# Designing a minibinder against PrcB C-terminal from Marininema

Target sequence: MVSGSDRPSYRLISRGGEKQFHTSILEWVSSAKKERGVHVKEYEGFHYLLIAAGMKPNPGYRLVIEQVREDTVYIRELPPSEGMMTPQVVTYPYLLLRGKGSPPEVLDSITGKQITPSGPDP

Starting binder sequence: SEDALDLLAENRISRLAIRAVRKALRLAKKLGKKKPKVVLYVDGLKVVLTAKNIDRYARRATKDGVAVSVNIPPPGGSDTITITATDADPQ

Predicted starting complex, target first:
């Protein structure tokens, strides 16, 4: 079956919406968000897709959904705006999607390339 | 369609983020901005808030903790304020 019809099989979940999920999902999010990349977990017939920017030195960094296509989510990571007043608090920006069927591909909207962990640079 | 994902239409913005937006709008007015607006980045989305629409969002706000970063342009600059609201890392 081809997933990714015009009606999306995946839904973006807000922080408030996450509270209603099973503890195993909440614990997975807390752990997986620390590693940059795309993470998938299956639970009770749903796929949970976590798009993680990795550790950031302040909350001015954000992930933004730029476009959603049938089988692809285009995102962009934005750094703090020049002159932005940011508290000195480490953050782990992420997006959480939930759905059924094959997870969409996640691409950087500028480069067109997959969001992957920082290179294996030792 | 423009909303292929069922996006933040059903999601709620943190009460703390709403509070930060209100404070920023008040400060911008104090700095002489005529029609200030806040571009709020939250949960992967960009939400434009002004004095006219903020109460609609406030009525549905959640009690989630967030860390916010704010950019208020100086007097004479843009009327657009930028706020990011990011999950505060729980202890």
């Amino acid at each position: 079956m081809v997933s990714g019809s015009d009606r999306p099989s995946y839904r973006l979940i807000s922080r408030g919406g996450e509270k209603q999920f099973h503890t195993s999902i909440l614990e997975w999010v807390s752990s997986a968000k620390k590693e940059r990349g795309v993470h998938v977990k299956e639970y009770e017939g749903f796929h949970y897709l976590l798009i993680a920017a990795g550790m950031k030195p302040n909350p001015g960094y954000r992930l933004v959904i730029e476009q959603v296509r049938e089988d692809t989510v285009y995102i962009r990571e934005l750094p703090p705006s020049e002159g932005m007043m940011t508290p000195q608090v480490v953050t782990y920006p992420y997006l959480l999607l939930r759905g059924k069927g094959s997870p969409p591909e996640v691409l950087d909207s500028i480069t067109g390339k997959q969001i992957t962990p920082s290179g294996p640079d030792p | 369609s423009e909303d292929a994902l069922d996006l933040l239409a059903e999601n709620r913005i943190s009460r703390l983020a709403i509070r930060a937006v209100r404070k920023a709008l008040r400060l911008a007015k104090k700095l002489g901005k005529k029609k200030p607006k806040v571009v709020l980045y939250v949960d992967g989305l960009k939400v434009v808030l002004t004095a006219k629409n903020i109460d609609r969002y406030a009525r549905r706000a959640t009690k989630d903790g967030v860390a916010v970063s704010v950019n208020i342009p100086p007097p004479g600059g843009s009327d657009t304020i930028t706020i990011t609201a990011t999950d505060a890392d729980p202890q």

All structures here are computed, and the effect of each substitution is inferred from a prediction rather than measured.

## The binder's N-terminal loop and first strand

What happens with L5I and K63E in the binder's loops, plus Y41W in its first strand?

Result: Predicted binding is reduced, and the starting design remains the running best. Originally, binder Leu5 rests on target Val68, Tyr41 lies against target Arg62, Val64 and Leu78, and Lys63 grazes target Lys19. The new design cannot be placed reliably, so its contacts identify no culprit.

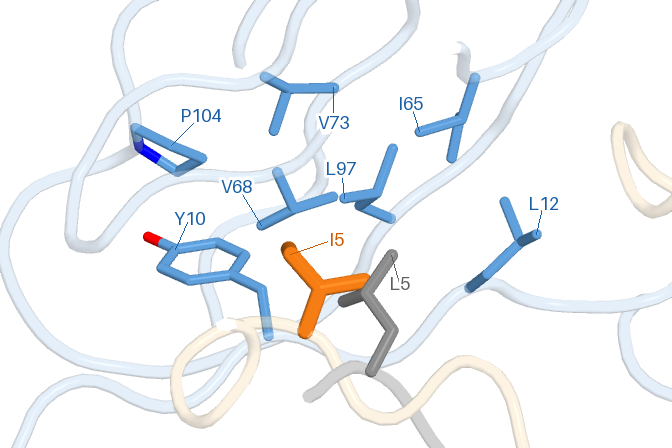
L5I near target Tyr10, Ile65 and Val68, with the old side chain gray, the new one orange and target residues blue. In every panel, a dashed line is a polar contact in that particular model; the text goes by what most predictions agree on, which may be fewer bonds.

How does the binder respond to Y41D alone?

Result: It is a poorer predicted binder, and the substitution is dropped. Its pose is uncertain, but a short, charged aspartate probably cannot replace an aromatic ring against target Val64, Leu78 and the hydrocarbon stem of Arg62.

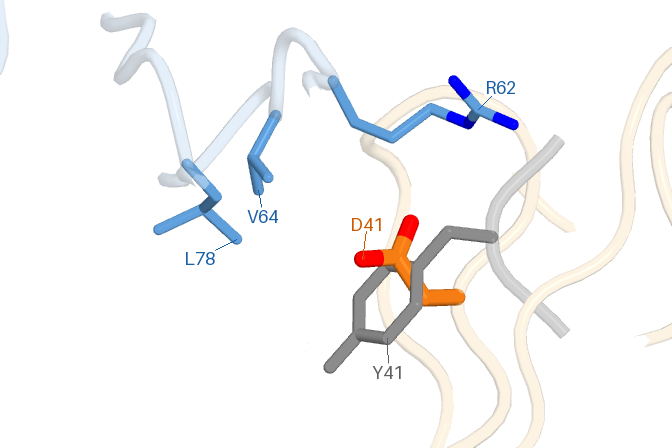
Y41D beside target Arg62, Val64 and Leu78.

What does L5M do in the N-terminal loop?

Result: Predicted binding is essentially unchanged, and Leu5 stays. Methionine is hydrophobic like leucine, but without a dependable pose it is unclear whether it keeps the contact with target Val68.

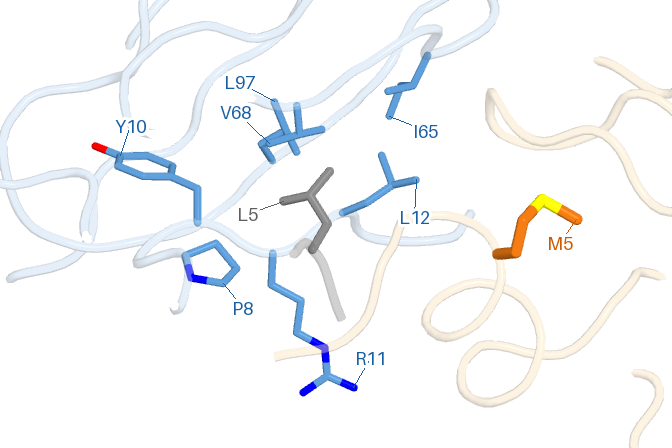
L5M laid onto the earlier design's pose, near target Tyr10, Ile65 and Val68.

## The strands facing target Pro59 and Met84

What follows from E10D in the N-terminal loop and N71K in the third strand?

Result: This is a better predicted binder and becomes the running best. Binder Glu10 had no consistent partner, whereas the shorter Asp10 hydrogen-bonds to target Ser14. Lys71 keeps asparagine's hydrogen bond to the backbone of target Glu82 and its contact with Met84, and its longer chain also lies against Glu82. Either substitution could account for the gain.

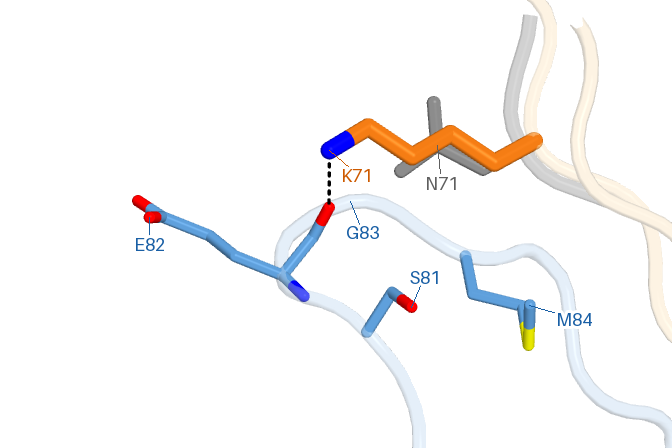
N71K beside target Glu82, Gly83 and Met84.

What is the effect of S69A, which removes a hydroxyl from the third strand?

Result: Predicted binding is improved, and Ala69 is carried forward. Serine's hydrogen bond to the backbone of target Gly60 goes, but alanine still nestles against target Pro59, Met84 and Thr86, and binder Ala67 now reaches target Val89. In these largely nonpolar surroundings, the bond may not have repaid the cost of stripping water from a hydroxyl.

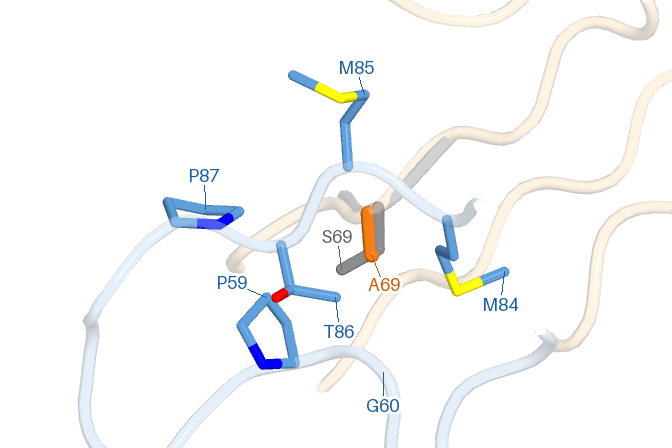
S69A among target Pro59, Gly60, Met84 and Thr86.

How do V42E in the first strand and T84I and T86S in the fourth fare together?

Result: The design is a better predicted binder, and all three substitutions join the running best. Binder Ile84 adds target Gly60 to threonine's contacts with Arg62 and Met84. Ser86 stays against target Pro59 and Thr91 but leaves Pro93. Both threonines' hydrogen bonds to the target's Pro59 backbone disappear. Glu42 only brushes target Arg15, where valine had no lasting contact. Added nonpolar packing may help, though no substitution is isolated.

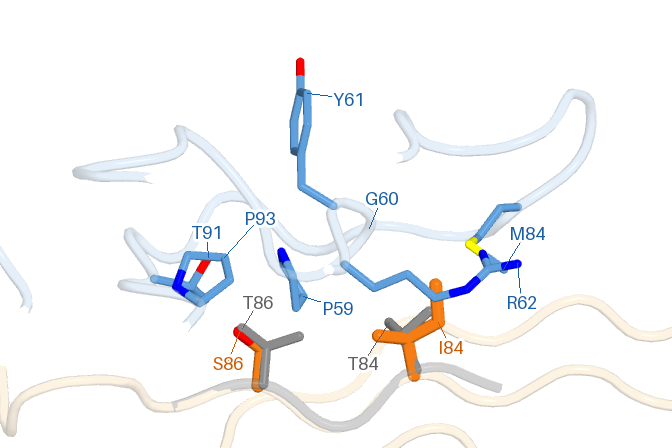
T84I and T86S near target Pro59, Arg62, Met84 and Thr91.

## The third and fourth strands and nearby loops

What do V66Y and D87L in these strands, with D89R in the tail, do to the binder?

Result: Predicted binding is greatly reduced, so none is kept. Binder Val66 touched target Arg15, Asp87 formed salt bridges with Arg15 and Lys33, and Asp89 with Lys33 and Lys34. None of the replacements holds a stable contact, and position 87 also loses its backbone hydrogen bond with target Tyr92. Arg89 may be repelled by the lysines, but its share of the loss is unknown.

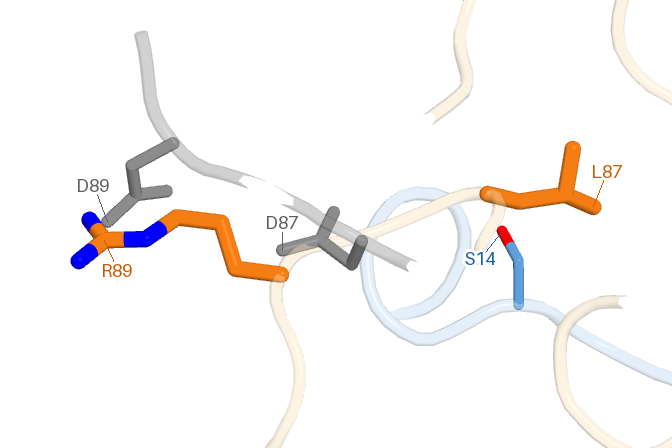
D87L and D89R, with the old binder laid onto the new pose and target Ser14 drawn.

What about D43S, in the loop after the first strand, paired with A69I?

Result: This is a much poorer predicted binder and is set aside. Binder Asp43 lay against target Arg15, while serine merely skims it and its neighbors. Ile69 keeps target Pro59 and Met84 but loses Thr86, and binder Ala67 parts from Pro59. Isoleucine may be too bulky here, although the lost acid could also matter.

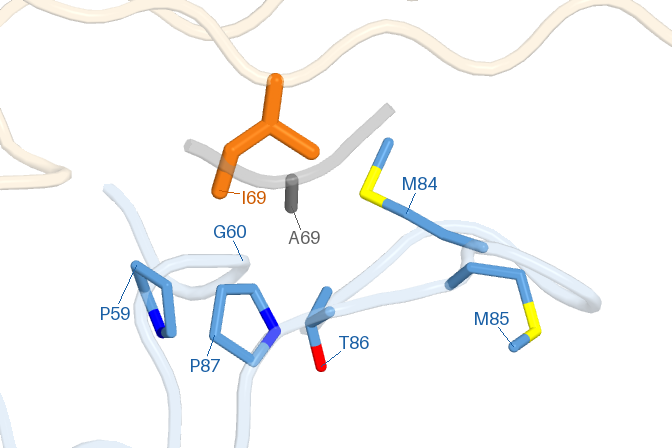
A69I among target Pro59, Met84 and Thr86.

How does the binder take T62S in a loop and V70T in the third strand?

Result: Predicted binding is sharply reduced, and the running best stands. The binder shifts, losing Thr62's contact with target Gly16 and Val70's backbone hydrogen bond with target Met85. Threonine offers the same backbone groups as valine, so that loss is probably indirect.

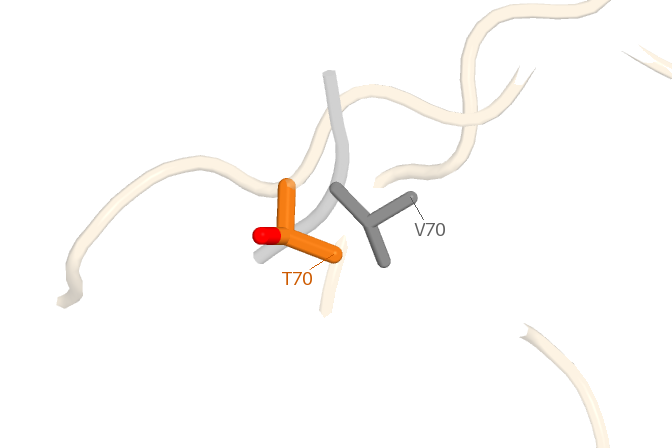
V70T, with the old binder laid onto the new pose and no target residue close enough to draw.

## The helix and the loops around the site

Does A20V in the binder's helix make a difference?

Result: Predicted binding stays about level, and the substitution is not adopted. Neither residue engages the target consistently, which fits a neutral outcome. A salt bridge appears elsewhere, between binder Asp64 and target Arg15, without evident benefit.

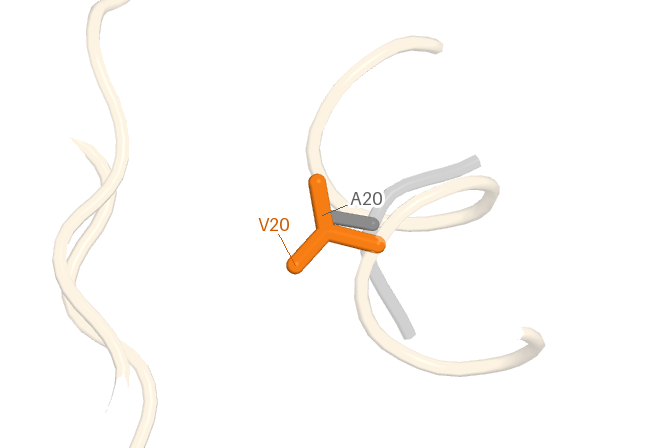
A20V, with no target residue close enough to draw.

What comes of the loop substitutions D43E and T62L, with S86Y in the fourth strand?

Result: The design is a far poorer predicted binder and is discarded. Binder Glu43 adds a salt bridge and a hydrogen bond to aspartate's contact with target Arg15. However, Leu62 leaves target Gly16, Tyr86 loses target Thr91, and the binder moves, giving up its Asp6 backbone bond with target Tyr10. An attractive new charge pair can accompany a poorer overall fit.

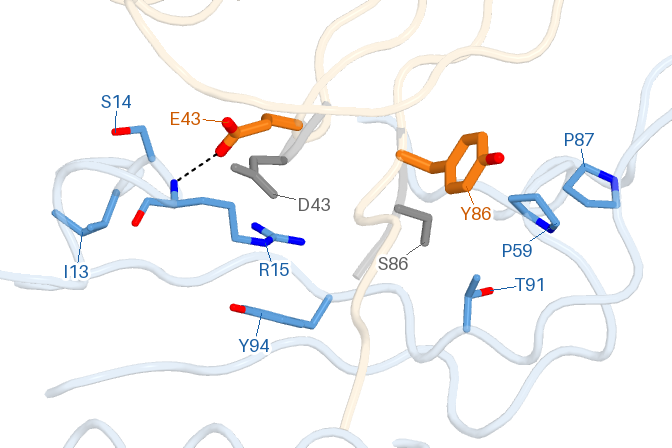
D43E and S86Y near target Ser14, Arg15, Pro59 and Thr91.

How does A4K, near the binder's N-terminus, turn out?

Result: Predicted binding is much the same, so Ala4 remains. Alanine only grazes target Pro8 and Glu70, and lysine adds an equally faint touch on Arg7. No salt bridge forms with Glu70, suggesting that a nearby opposite charge is not enough.

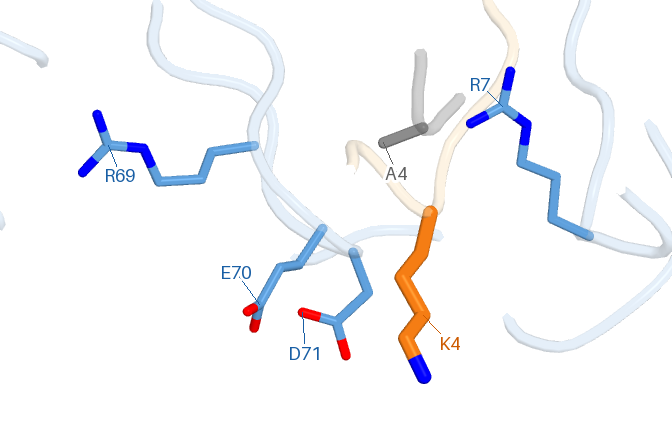
A4K near target Arg7, Arg69, Glu70 and Asp71.

What happens when D43G in the loop accompanies K71V in the third strand?

Result: Predicted binding is heavily reduced, and both are rejected. Lacking a side chain, binder Gly43 loses target Arg15. Val71 still touches target Met84 but gives up Gly83 and lysine's hydrogen bond to the Glu82 backbone, which a valine side chain cannot make. Either loss could be responsible.

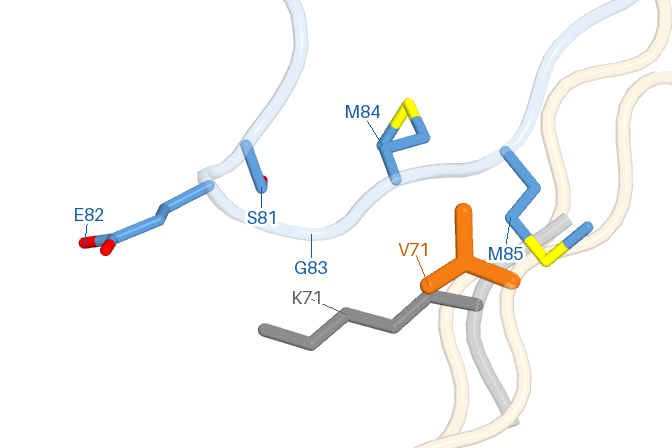
K71V beside target Glu82, Gly83 and Met84.

## The first strand and the target's nonpolar patch

What do the neighboring first-strand substitutions Y41I and E42L do?

Result: They give a poorer predicted binder and are not retained. Binder Ile41 still meets target Arg62, and Leu42 brushes Arg15 as glutamate did, so local contacts explain little. Farther away, binder Leu7 comes off target Ile65 and Val68, which may contribute.

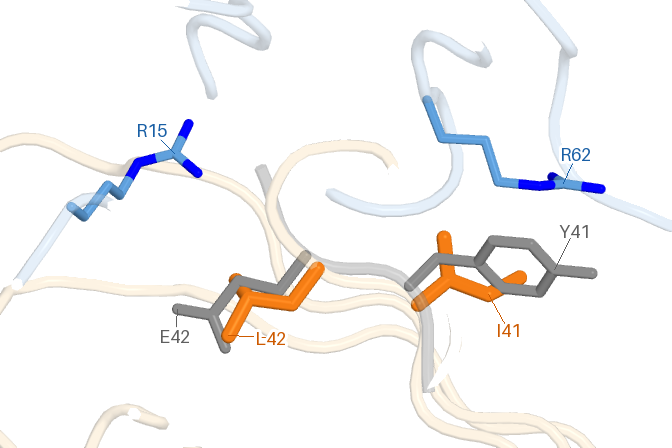
Y41I and E42L beside target Arg15 and Arg62.

How does the N-terminal loop respond to L7F, L8Y and R12E?

Result: Predicted binding is about unchanged, leaving the running best in place. Binder Phe7 keeps leucine's contacts with target Ile65, Val68 and Leu97, exchanging Tyr10 for Leu12. Tyr8 stays on target Arg11 but loses the backbone bond with Leu12, while Glu12 settles against target Gly16, which arginine only skimmed. Gains and losses may cancel.

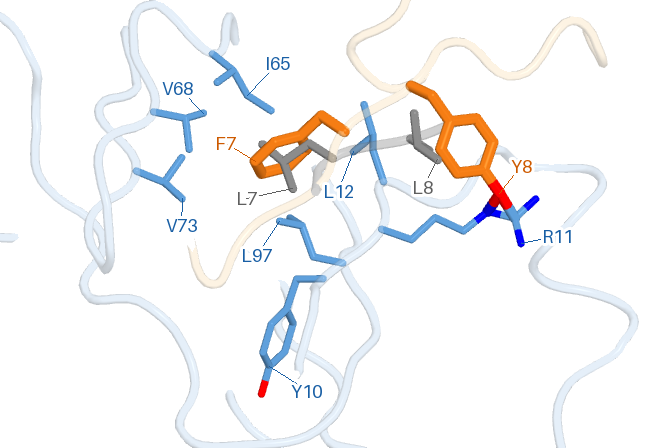
L7F and L8Y near target Arg11, Leu12, Ile65, Val68 and Leu97.

What is the outcome of L5Y in that loop with I84M in the fourth strand?

Result: Predicted binding is reduced, and neither is taken forward. Binder Leu5 fitted against target Tyr10, Val68 and Pro104, whereas tyrosine just reaches Val68, and binder Asp6 loses its backbone bond with Tyr10. Methionine retains isoleucine's partners, making the larger ring at position 5 the likelier, though unproven, cause.

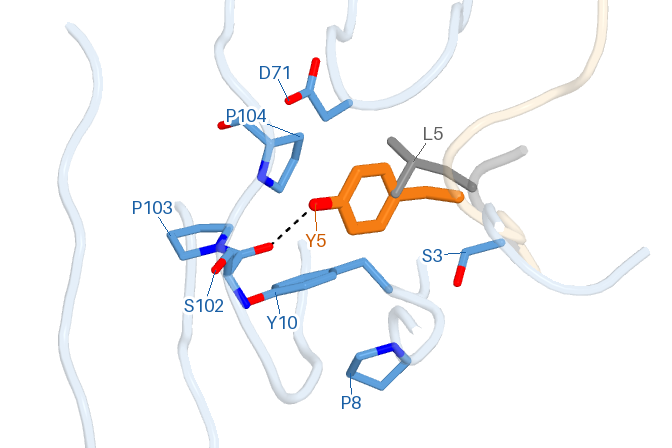
L5Y near target Pro8, Tyr10 and Pro104.

## The strands along the target's Met84 to Tyr94 stretch

What does A69S do when it returns serine to the third strand?

Result: The design is a much poorer predicted binder, and alanine stays. Binder Ser69 touches target Met84 and Thr86 but loses Pro59, without recovering its earlier hydrogen bond to Gly60. Distant contacts of binder Leu5 and Leu7 go too. This lone substitution supports the inference that the site prefers a small nonpolar group.

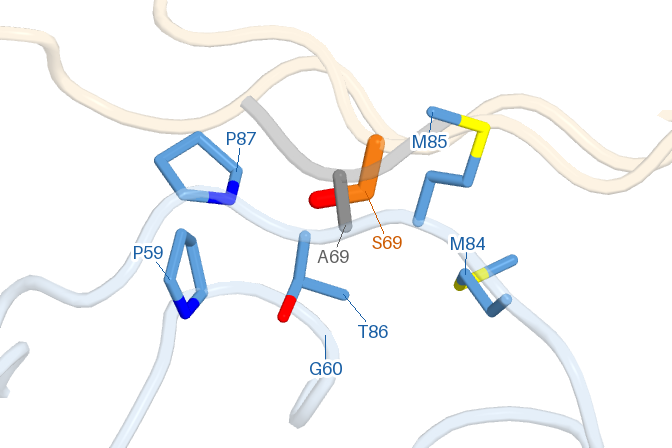
A69S among target Pro59, Gly60, Met84 and Thr86.

How do L45E in the second strand and D87P in the fourth perform?

Result: Predicted binding is improved, making this the running best. Binder Glu45 has only a faint contact with target Leu12, where leucine sat firmly. Pro87 gives up aspartate's salt bridges with target Arg15 and Lys33, but lies against Arg15, Tyr92 and Tyr94 and keeps the backbone bond with Tyr92, presumably through its carbonyl. Its rigid ring may suit these tyrosines, although Glu45 could share the credit.

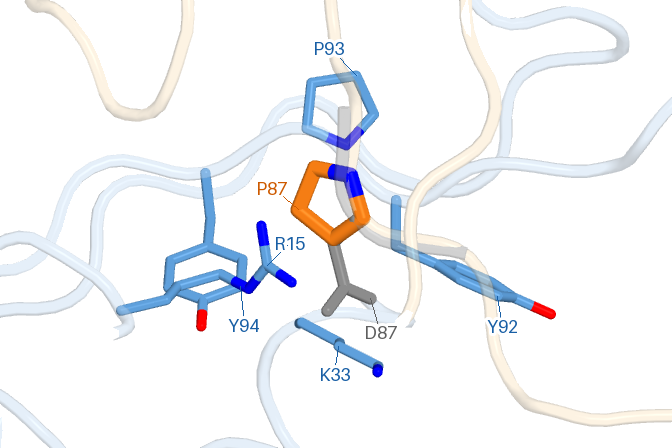
D87P near target Arg15, Lys33, Tyr92 and Tyr94.

What follows from V70A in the third strand and P87I in the fourth?

Result: Predicted binding is greatly reduced, and both are dropped. Binder Val70 and Pro87 made backbone hydrogen bonds with target Met85 and Tyr92, respectively. The new design has no trustworthy pose to explain the loss, though alanine's weaker strand preference or the removal of proline's rigidity could unsettle these bonds.

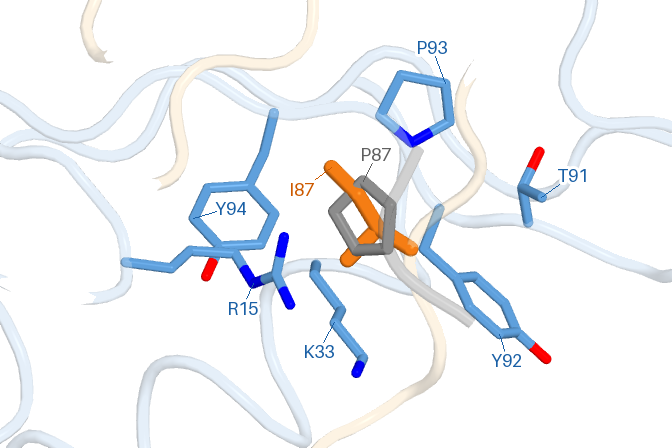
P87I laid onto the earlier design's pose, near target Arg15, Tyr92 and Tyr94.

## The overall best design

The best design carries E10D, V42E, L45E, S69A, N71K, T84I, T86S and D87P. It is a far better predicted binder than the start, and its interface is modelled with confidence.

Final binder sequence: SEDALDLLADNRISRLAIRAVRKALRLAKKLGKKKPKVVLYEDGEKVVLTAKNIDRYARRATKDGVAVAVKIPPPGGSDTITIIASPADPQ

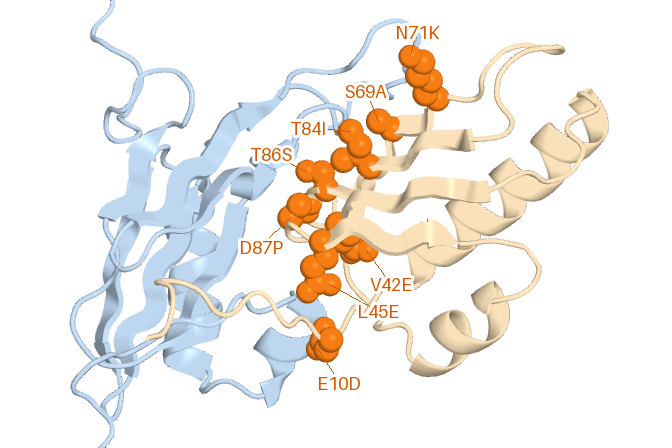
The final complex, with the target pale blue, the binder pale orange and side chains that differ from the start as orange spheres.

## What this target wants from a binder

The predictions favor close nonpolar packing around target Pro59 and Met84. The clearest preference is alanine over serine at binder position 69. Ile84, a small Ser86 and a long Lys71 that bonds to the target's Glu82 backbone also feature, though each arrives with other substitutions. Backbone hydrogen bonds join binder Asp6, Val70 and Pro87 to target Tyr10, Met85 and Tyr92.

Elsewhere, the favored design places leucines at binder positions 5 and 7 against the patch around target Val68, and aromatic Tyr41 against target Arg62. Binder Asp10 bonds to target Ser14, the acidic Glu42, Asp43 and Asp64 surround target Arg15, and Asp89 pairs with target Lys33 and Lys34. Position 87 does well with proline and need not be acidic.

The predictions argue most directly against serine at binder position 69 and aspartate at 41. More tentatively, since the evidence comes from combined substitutions, they discourage bulky residues at 69 and 86, tyrosine at 5, a positive charge at 89, and replacing Asp43, Thr62, Val70 or Pro87.